# Refining a minibinder against a DUF2442 protein

The target was a DUF2442 domain-containing protein from Verrucomicrobiales. Its binding site combined acidic side chains with small hydrophobic patches, spread over helices, strands and loops.

Target sequence: MSTTLDTTQPTLQDCEVACLRVTEDFRLSLRFRDGLVAELDFRDDLAEDHGPMSEPLRDPAYFAQVAIEDGVLVWPHGYDIDPVTLHTWARQGYIA

Starting minibinder, 90 residues: GPPPPHAHVMMGGLFVRFVFSPEEDALLVYIIRDRPLEELGLSEEDVREAVEEVRREFEPEIRRSPYDGEIWAEIRERMKEALERRRAAA

In silico complex, binder last:
């Protein structure tokens, strides 16, 4: 499917999140439209200071309220994660 | 430092990122696509008009309250609606 690009970069549709499951506190199992499956652990990332929009995610009960909105991970207070960045993290297996 | 406040919209092969820039005191919009807009049922004018509709409505609110997540959620929803309305009007 990606042979029309001269790189290994995923397409925008590839980066849409298709399935999501919260497996443990701060831990997400994700499947993307291109079939990529990964688990990402947000614990260390959320321990860092990322400003006011990400602060509510430090409560594990609130973190678990994440949803998929048209392929993008969103939280009820309005925070979202760039799906292209999320796909990169999923491919490498960690949040950097 | 903390990432700037943002909202992301995906529609089939079109990606729109809204970011508030304190330096420009403006709602910046970045548009990326991986296929011609006509394959998505949109024209360049459709996308430009949808972006301007959202920017006009929300830029003043974001200037006052850049970390208000309800506004960012509304930006996402309104952008999707604006694009879908224009796609459906074929």
């Amino acid at each position: 499917m990606s042979t029309t690009l001269d790189t290994t970069q995923p397409t925008l549709q590839d980066c849409e999140v298709a399935c999501l499951r919260v497996t443990e506190d701060f831990r997400l199992s994700l499947r993307f439209r291109d079939g990529l499956v990964a688990e990402l652990d947000f614990r260390d990332d959320l321990a860092e200071d990322h400003g006011p929009m990400s602060e509510p995610l430090r409560d594990p009960a609130y973190f678990a309220q994440v949803a998929i909105e048209d392929g993008v991970l969103v939280w009820p207070h309005g925070y979202d994660i760039d799906p292209v960045t999320l796909h990169t993290w999923a491919r490498q297996g960690y949040i950097a | 430092g903390p990432p700037p406040p943002h909202a992301h919209v995906m529609m089939g092969g079109l990606f729109v990122r809204f970011v508030f820039s304190p330096e420009e005191d403006a709602l910046l919009v970045y548009i990326i696509r991986d296929r011609p807009l006509e394959e998505l049922g949109l024209s360049e004018e459709d996308v430009r008009e949808a972006v301007e509709e959202v920017r006009r409505e929300f830029e003043p609110e974001i200037r006052r309250s850049p970390y208000d997540g309800e506004i960012w959620a509304e930006i996402r929803e309104r952008m999707k609606e604006a694009l879908e309305r224009r796609r459906a009007a074929a």

All structures and binding effects here were computed; none were measured. Each design was made from, and compared with, the best one so far, called the reference. Replaced residues always belonged to the binder.

## The sheet and its surroundings

It seemed that Val19 to Ala with Leu28 to Asn left predicted affinity much lower. Neither strand position held a steady target contact, before or after, so shrinking one hydrophobic side chain and making another polar may have loosened the binder's fold. Binder Arg17 also lost its salt bridge to target Asp82.

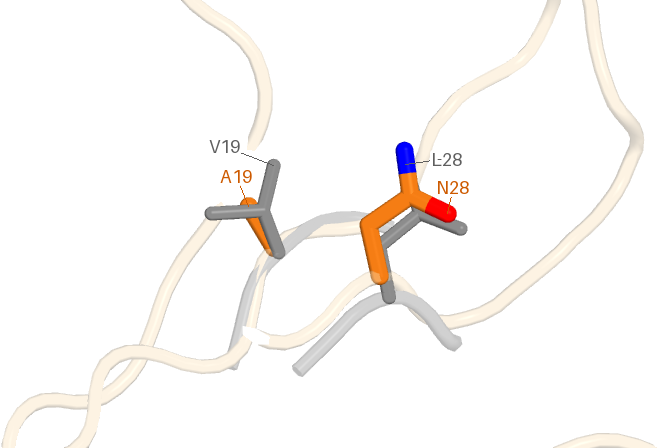
Val19 to Ala and Leu28 to Asn, with old side chains gray and new ones orange; target residues, blue in other close-ups, were too distant to draw. These views use one predicted model apiece and draw its polar contacts as dashes; the discussion ignores those that don't recur across predictions.

The variant with Gly12 to Asp and Tyr67 to Asp was predicted to bind less avidly than the reference. Asp12 gained a hydrogen bond to target Gln13, but Asp67 reached only target Pro52, where the tyrosine had also covered Met53. Extra negative charge may have suited this acidic site poorly.

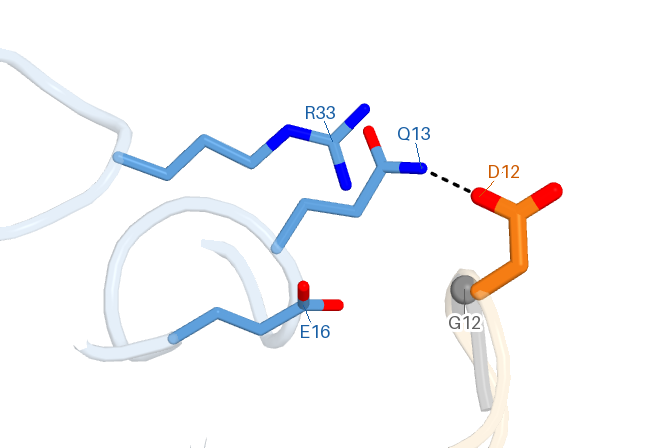
Gly12 to Asp, near target Gln13, Glu16 and Arg33.

With Glu70 to Tyr and Arg76 to Pro, predicted binding went down sharply, and the binder could not be placed reliably. Glu70 had only grazed target His77, but Arg76 had formed salt bridges to target Glu69 and Asp80, packed against Val74 and hydrogen-bonded to the Gly78 backbone. Proline lacked that charge and may have distorted the helix.

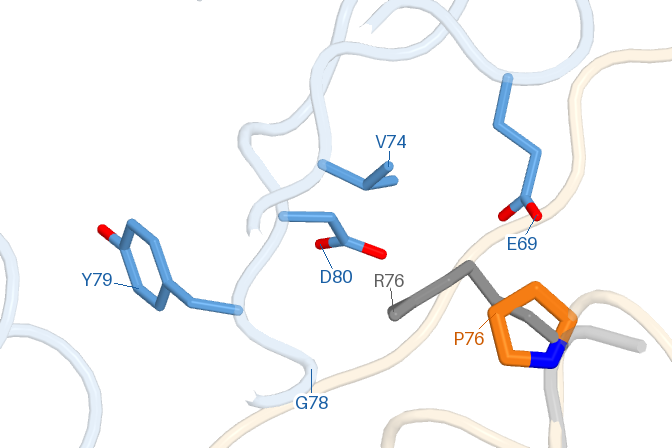
Arg76 to Pro, overlaid on the reference pose, with target Glu69, Val74, Gly78 and Asp80.

Carrying Pro5 to Gln and Glu70 to Gln, the binder was expected to attach far less firmly. No dependable pose emerged. The old residues had merely brushed target Met53 and His77, so their contacts did not explain the loss.

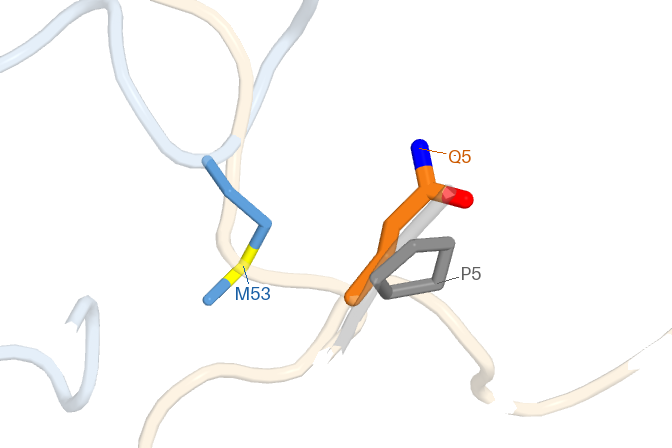
Pro5 to Gln, overlaid on the reference pose, beside target Met53.

## The strands facing target Leu12 and Asp82

Modelling Phe15 to Tyr with Val51 to Ala suggested much better binding, and this design became the reference. Tyr15 kept the ring's packing against target Leu12, Asp82 and Val84, gave up Pro83, and added a hydrogen bond to Asp82. A hydroxyl suited that carboxylate, although Ala51, away from the interface, may also have contributed.

Elsewhere, binder His8 gained a hydrogen bond to target Asp82, and binder Met10 and Gly12 engaged target Glu16. Binder Arg17 again lost its salt bridge, which therefore appeared dispensable.

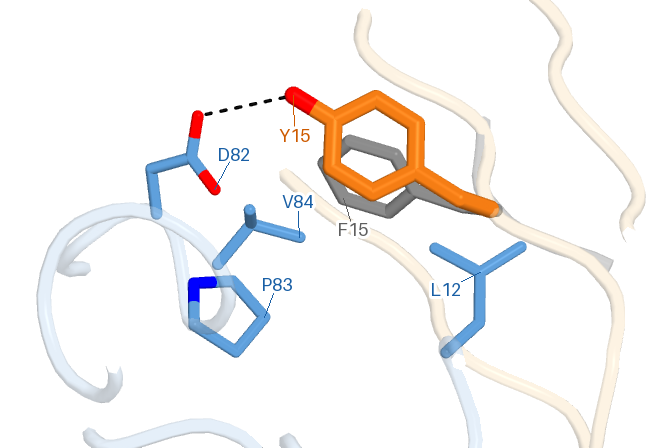
Phe15 to Tyr, among target Leu12, Asp82, Pro83 and Val84.

In the variant with Met10 to Trp and Gly69 to Tyr, the modelled interaction was greatly weakened, and its geometry was uncertain. Met10 had nestled among target Leu12, Glu16, Val72 and Pro83, while binder Gly69 had skimmed target Met53, His77 and Gly78. Either place may have lacked room for a large ring.

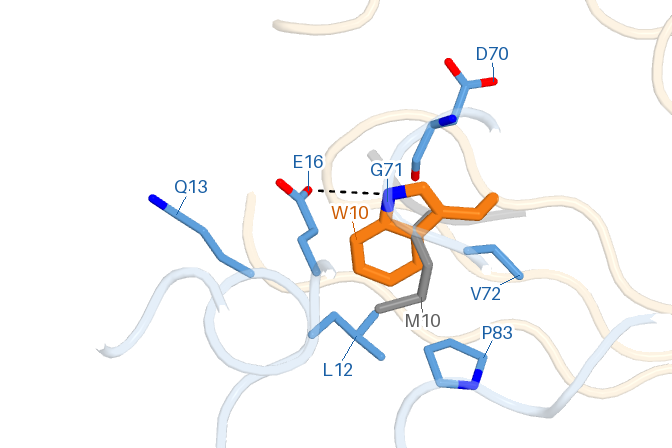
Met10 to Trp, among target Leu12, Glu16, Val72 and Pro83.

## The binder's N-terminus and the patch around target His50

It appeared that Pro3 to Leu with Glu70 to His left computed affinity higher, and both replacements joined the reference. Leu3 still packed against target His50 and added a backbone-to-backbone hydrogen bond with it, perhaps because leucine had a freer backbone and the amide hydrogen that proline lacked. Binder His70, like the glutamate, only grazed target His77, though removing an acid may have helped. The gain came despite a few lost contacts, including the hydrogen bond from binder His8 to target Asp82.

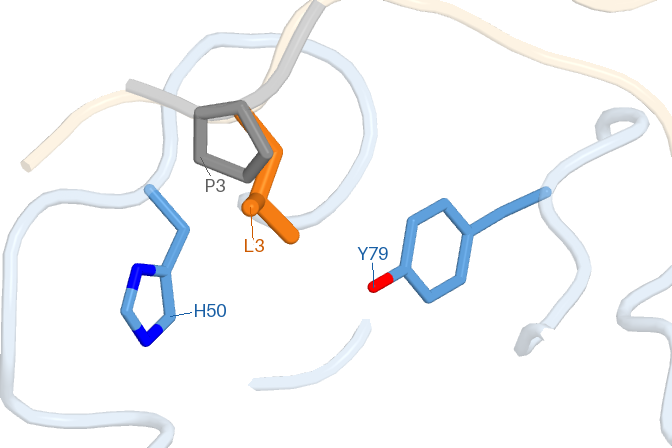
Pro3 to Leu, beside target His50 and Tyr79.

The variant with Pro2 to Asn and Met10 to His was predicted to bind far less avidly than the reference, and its placement was unresolved. Pro2 had scarcely met the target, so the likelier cause was a polar ring where flexible methionine had filled a mostly hydrophobic patch.

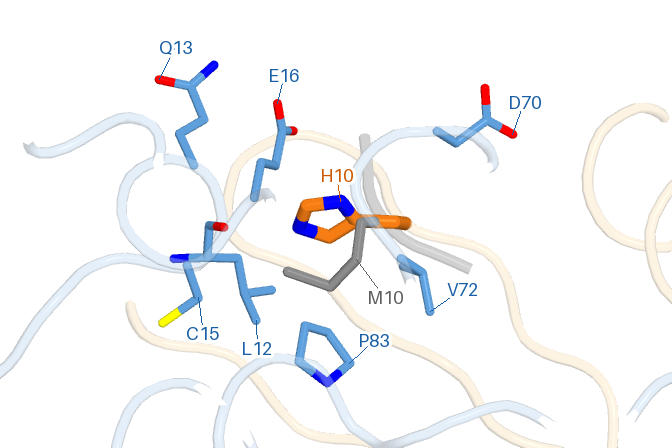
Met10 to His, among target Leu12, Glu16, Val72 and Pro83.

With Pro5 to Glu and Arg33 to Val, computed binding dropped steeply. Glu5 packed against target Met53, which proline had only brushed, while binder Tyr67 lost that contact. An acid was perhaps a poor substitute for the ring there. Binder position 33 remained barely in reach of target Leu12.

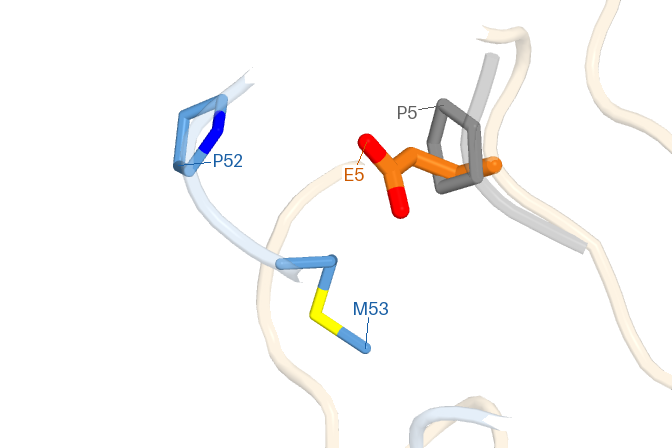
Pro5 to Glu, beside target Pro52 and Met53.

Carrying Met11 to Val and Tyr67 to Phe, the binder was expected to hold much less firmly. Phe67 preserved the packing against target Pro52 and Met53, and binder position 11 lost only a glancing touch with target Glu16. These small changes left the result unexplained.

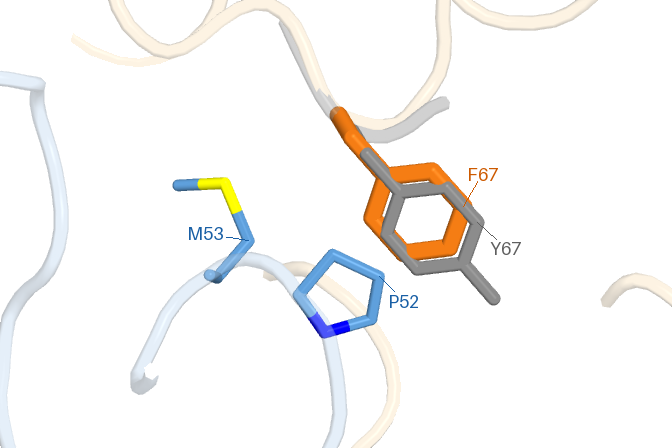
Tyr67 to Phe, beside target Pro52 and Met53.

Modelling Pro2 to His with His6 to Arg suggested far poorer binding and gave no trustworthy pose. Pro2 had been peripheral, but His6 had hydrogen-bonded to both the backbone and side chain of target Asp80. Arginine, despite its complementary charge, may have been too long to reproduce that geometry.

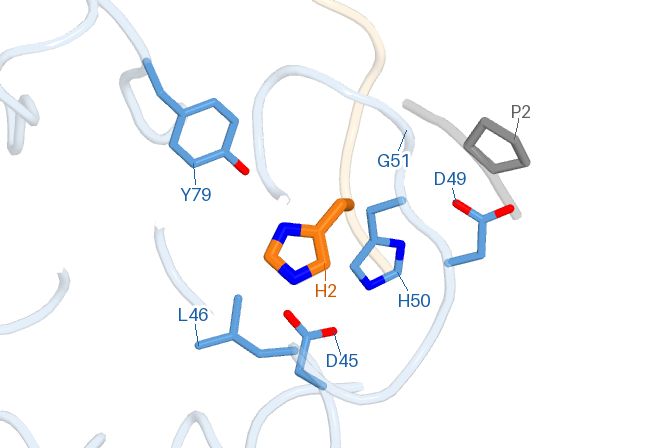
Pro2 to His, overlaid on the reference pose, near target Asp49, His50 and Gly51.

In the variant with Gly1 to His and Gly13 to Asn, the predicted interaction was severely weakened, leaving the arrangement unclear. Gly1 had hydrogen-bonded through its backbone to target His50, and binder Gly13 had lightly touched target Leu12. Either loop may have needed glycine's small size or flexibility.

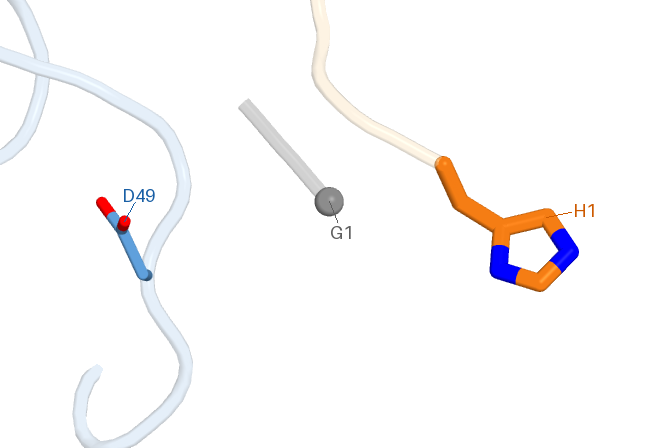
Gly1 to His, overlaid on the reference pose, near target Asp49.

## The acidic cluster and the neighbouring hydrophobic patch

It seemed that Ile32 to Leu with Arg76 to Ser left predicted affinity far lower, without a settled pose. Ile32 had hardly touched target Leu12. Serine, short and neutral, could not replace the arginine's salt bridges to target Glu69 and Asp80, probably the greater loss.

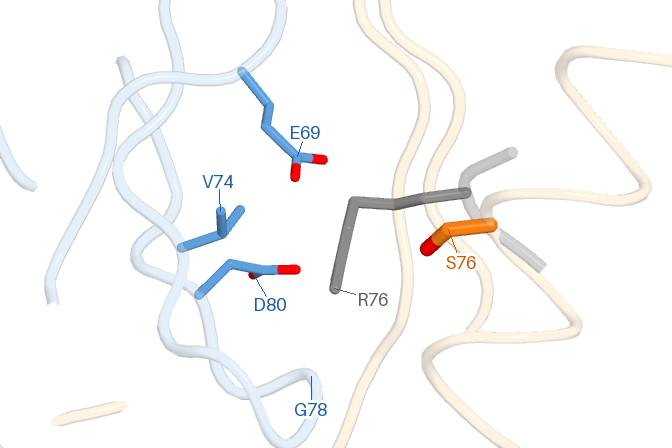
Arg76 to Ser, with target Glu69, Val74, Gly78 and Asp80.

The variant with Ile32 to Thr and Arg76 to Asp was expected to bind much less avidly than the reference. It too could not be positioned reliably. Aspartate would presumably have repelled the acids that arginine had paired with, while threonine made a binder strand more polar.

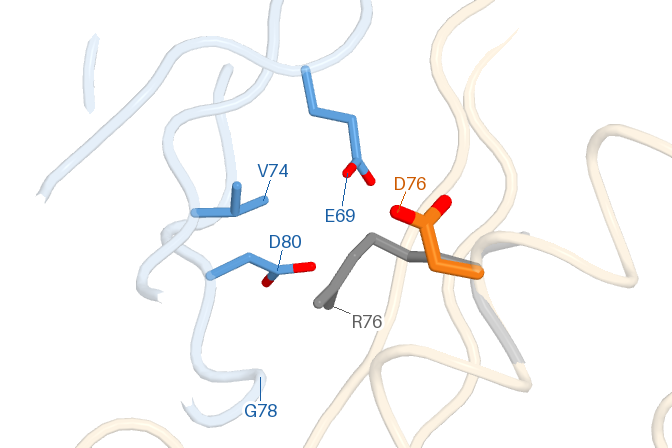
Arg76 to Asp, overlaid on the reference pose, with target Glu69, Val74, Gly78 and Asp80.

With Met10 to Pro and Tyr15 to Arg, modelled binding fell heavily, and no convincing complex emerged. Both old residues had rested against target Leu12 and its neighbours. Proline may have disrupted its strand, while arginine offered no ring to cover the patch.

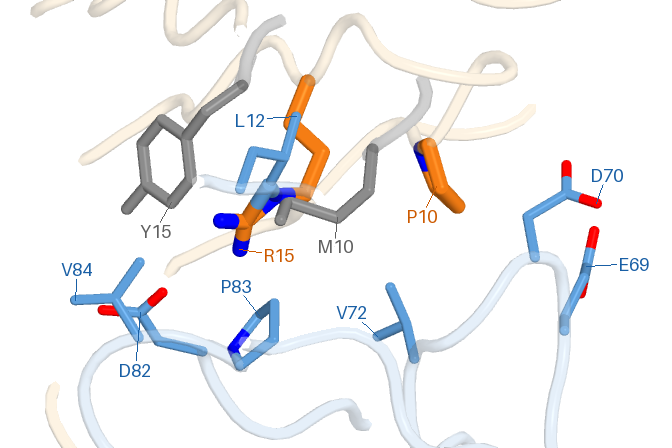
Met10 to Pro and Tyr15 to Arg, near target Leu12, Val72, Asp82, Pro83 and Val84.

Carrying Met10 to Ile and Ile32 to Val, the binder was predicted to attach far less firmly, in no well-defined orientation. Both replacements stayed hydrophobic, so shape may have mattered: branched isoleucine perhaps could not follow methionine's reach toward target Val72 and Pro83.

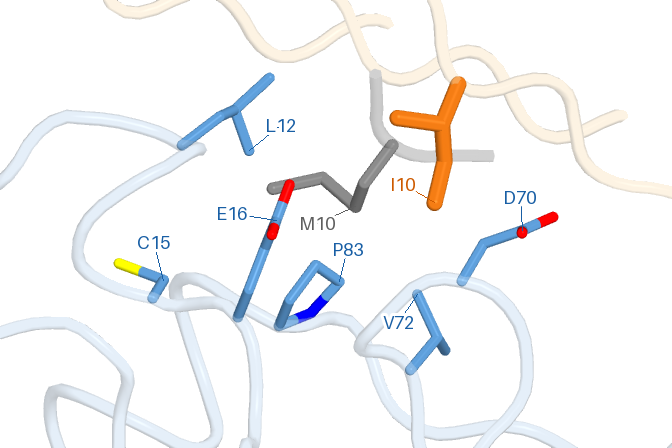
Met10 to Ile, among target Leu12, Glu16, Val72 and Pro83.

Modelling His70 to Leu with Arg76 to Leu suggested much poorer binding, with the pose in doubt. His70 had made little contact. Leu76 might have suited target Val74, but could supply neither the arginine's salt bridges nor its hydrogen bond.

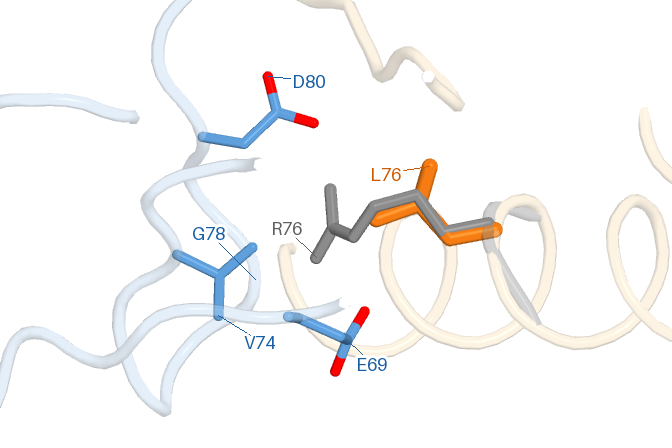
Arg76 to Leu, overlaid on the reference pose, with target Glu69, Val74, Gly78 and Asp80.

In the variant with Gly12 to Tyr and Tyr15 to His, the computed interaction was weakened. Position 12 lost its backbone hydrogen bond to target Glu16. Binder His15 still touched target Leu12 and Val84 and hydrogen-bonded to Asp82, but no longer packed against that acid. These losses apparently outweighed new contacts from binder His70 and Trp72 to target His77 and Met53, respectively.

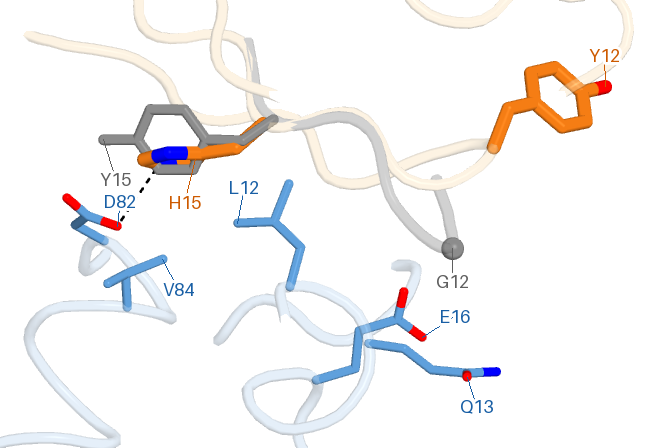
Gly12 to Tyr and Tyr15 to His, near target Leu12, Gln13, Glu16, Asp82 and Val84.

## The whole interface

The best design carried Pro3 to Leu, Phe15 to Tyr, Val51 to Ala and Glu70 to His. It was predicted to bind far better than the start, with a confidently modelled interface.

Final sequence: GPLPPHAHVMMGGLYVRFVFSPEEDALLVYIIRDRPLEELGLSEEDVREAAEEVRREFEPEIRRSPYDGHIWAEIRERMKEALERRRAAA

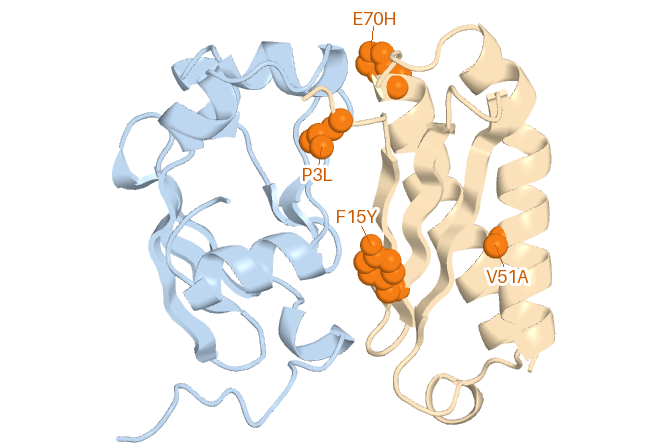
The final complex, with the target pale blue, the binder pale orange and the changed side chains as orange spheres.

Because replacements came in pairs, preferences at single positions remained inferences. Against the target's acids, the predictions favored binder Arg76 bridging target Glu69 and Asp80, and binder His6 and His8 hydrogen-bonding to target Asp80. Binder Lys80 paired with target Glu69 and Asp70, although it, like binder His8, was never varied.

Around target Leu12, they favored unbranched, hydrophobic Met10 and a hydrogen-bonding ring at Tyr15 of the binder, with glycine at position 12. At the rim, they favored binder Leu3 against target His50, and binder Tyr67 over target Pro52 and Met53. They argued against removing the charge at binder position 76, putting rings or branches at position 10, adding acids near the site, and shrinking hydrophobic residues in the binder's sheet.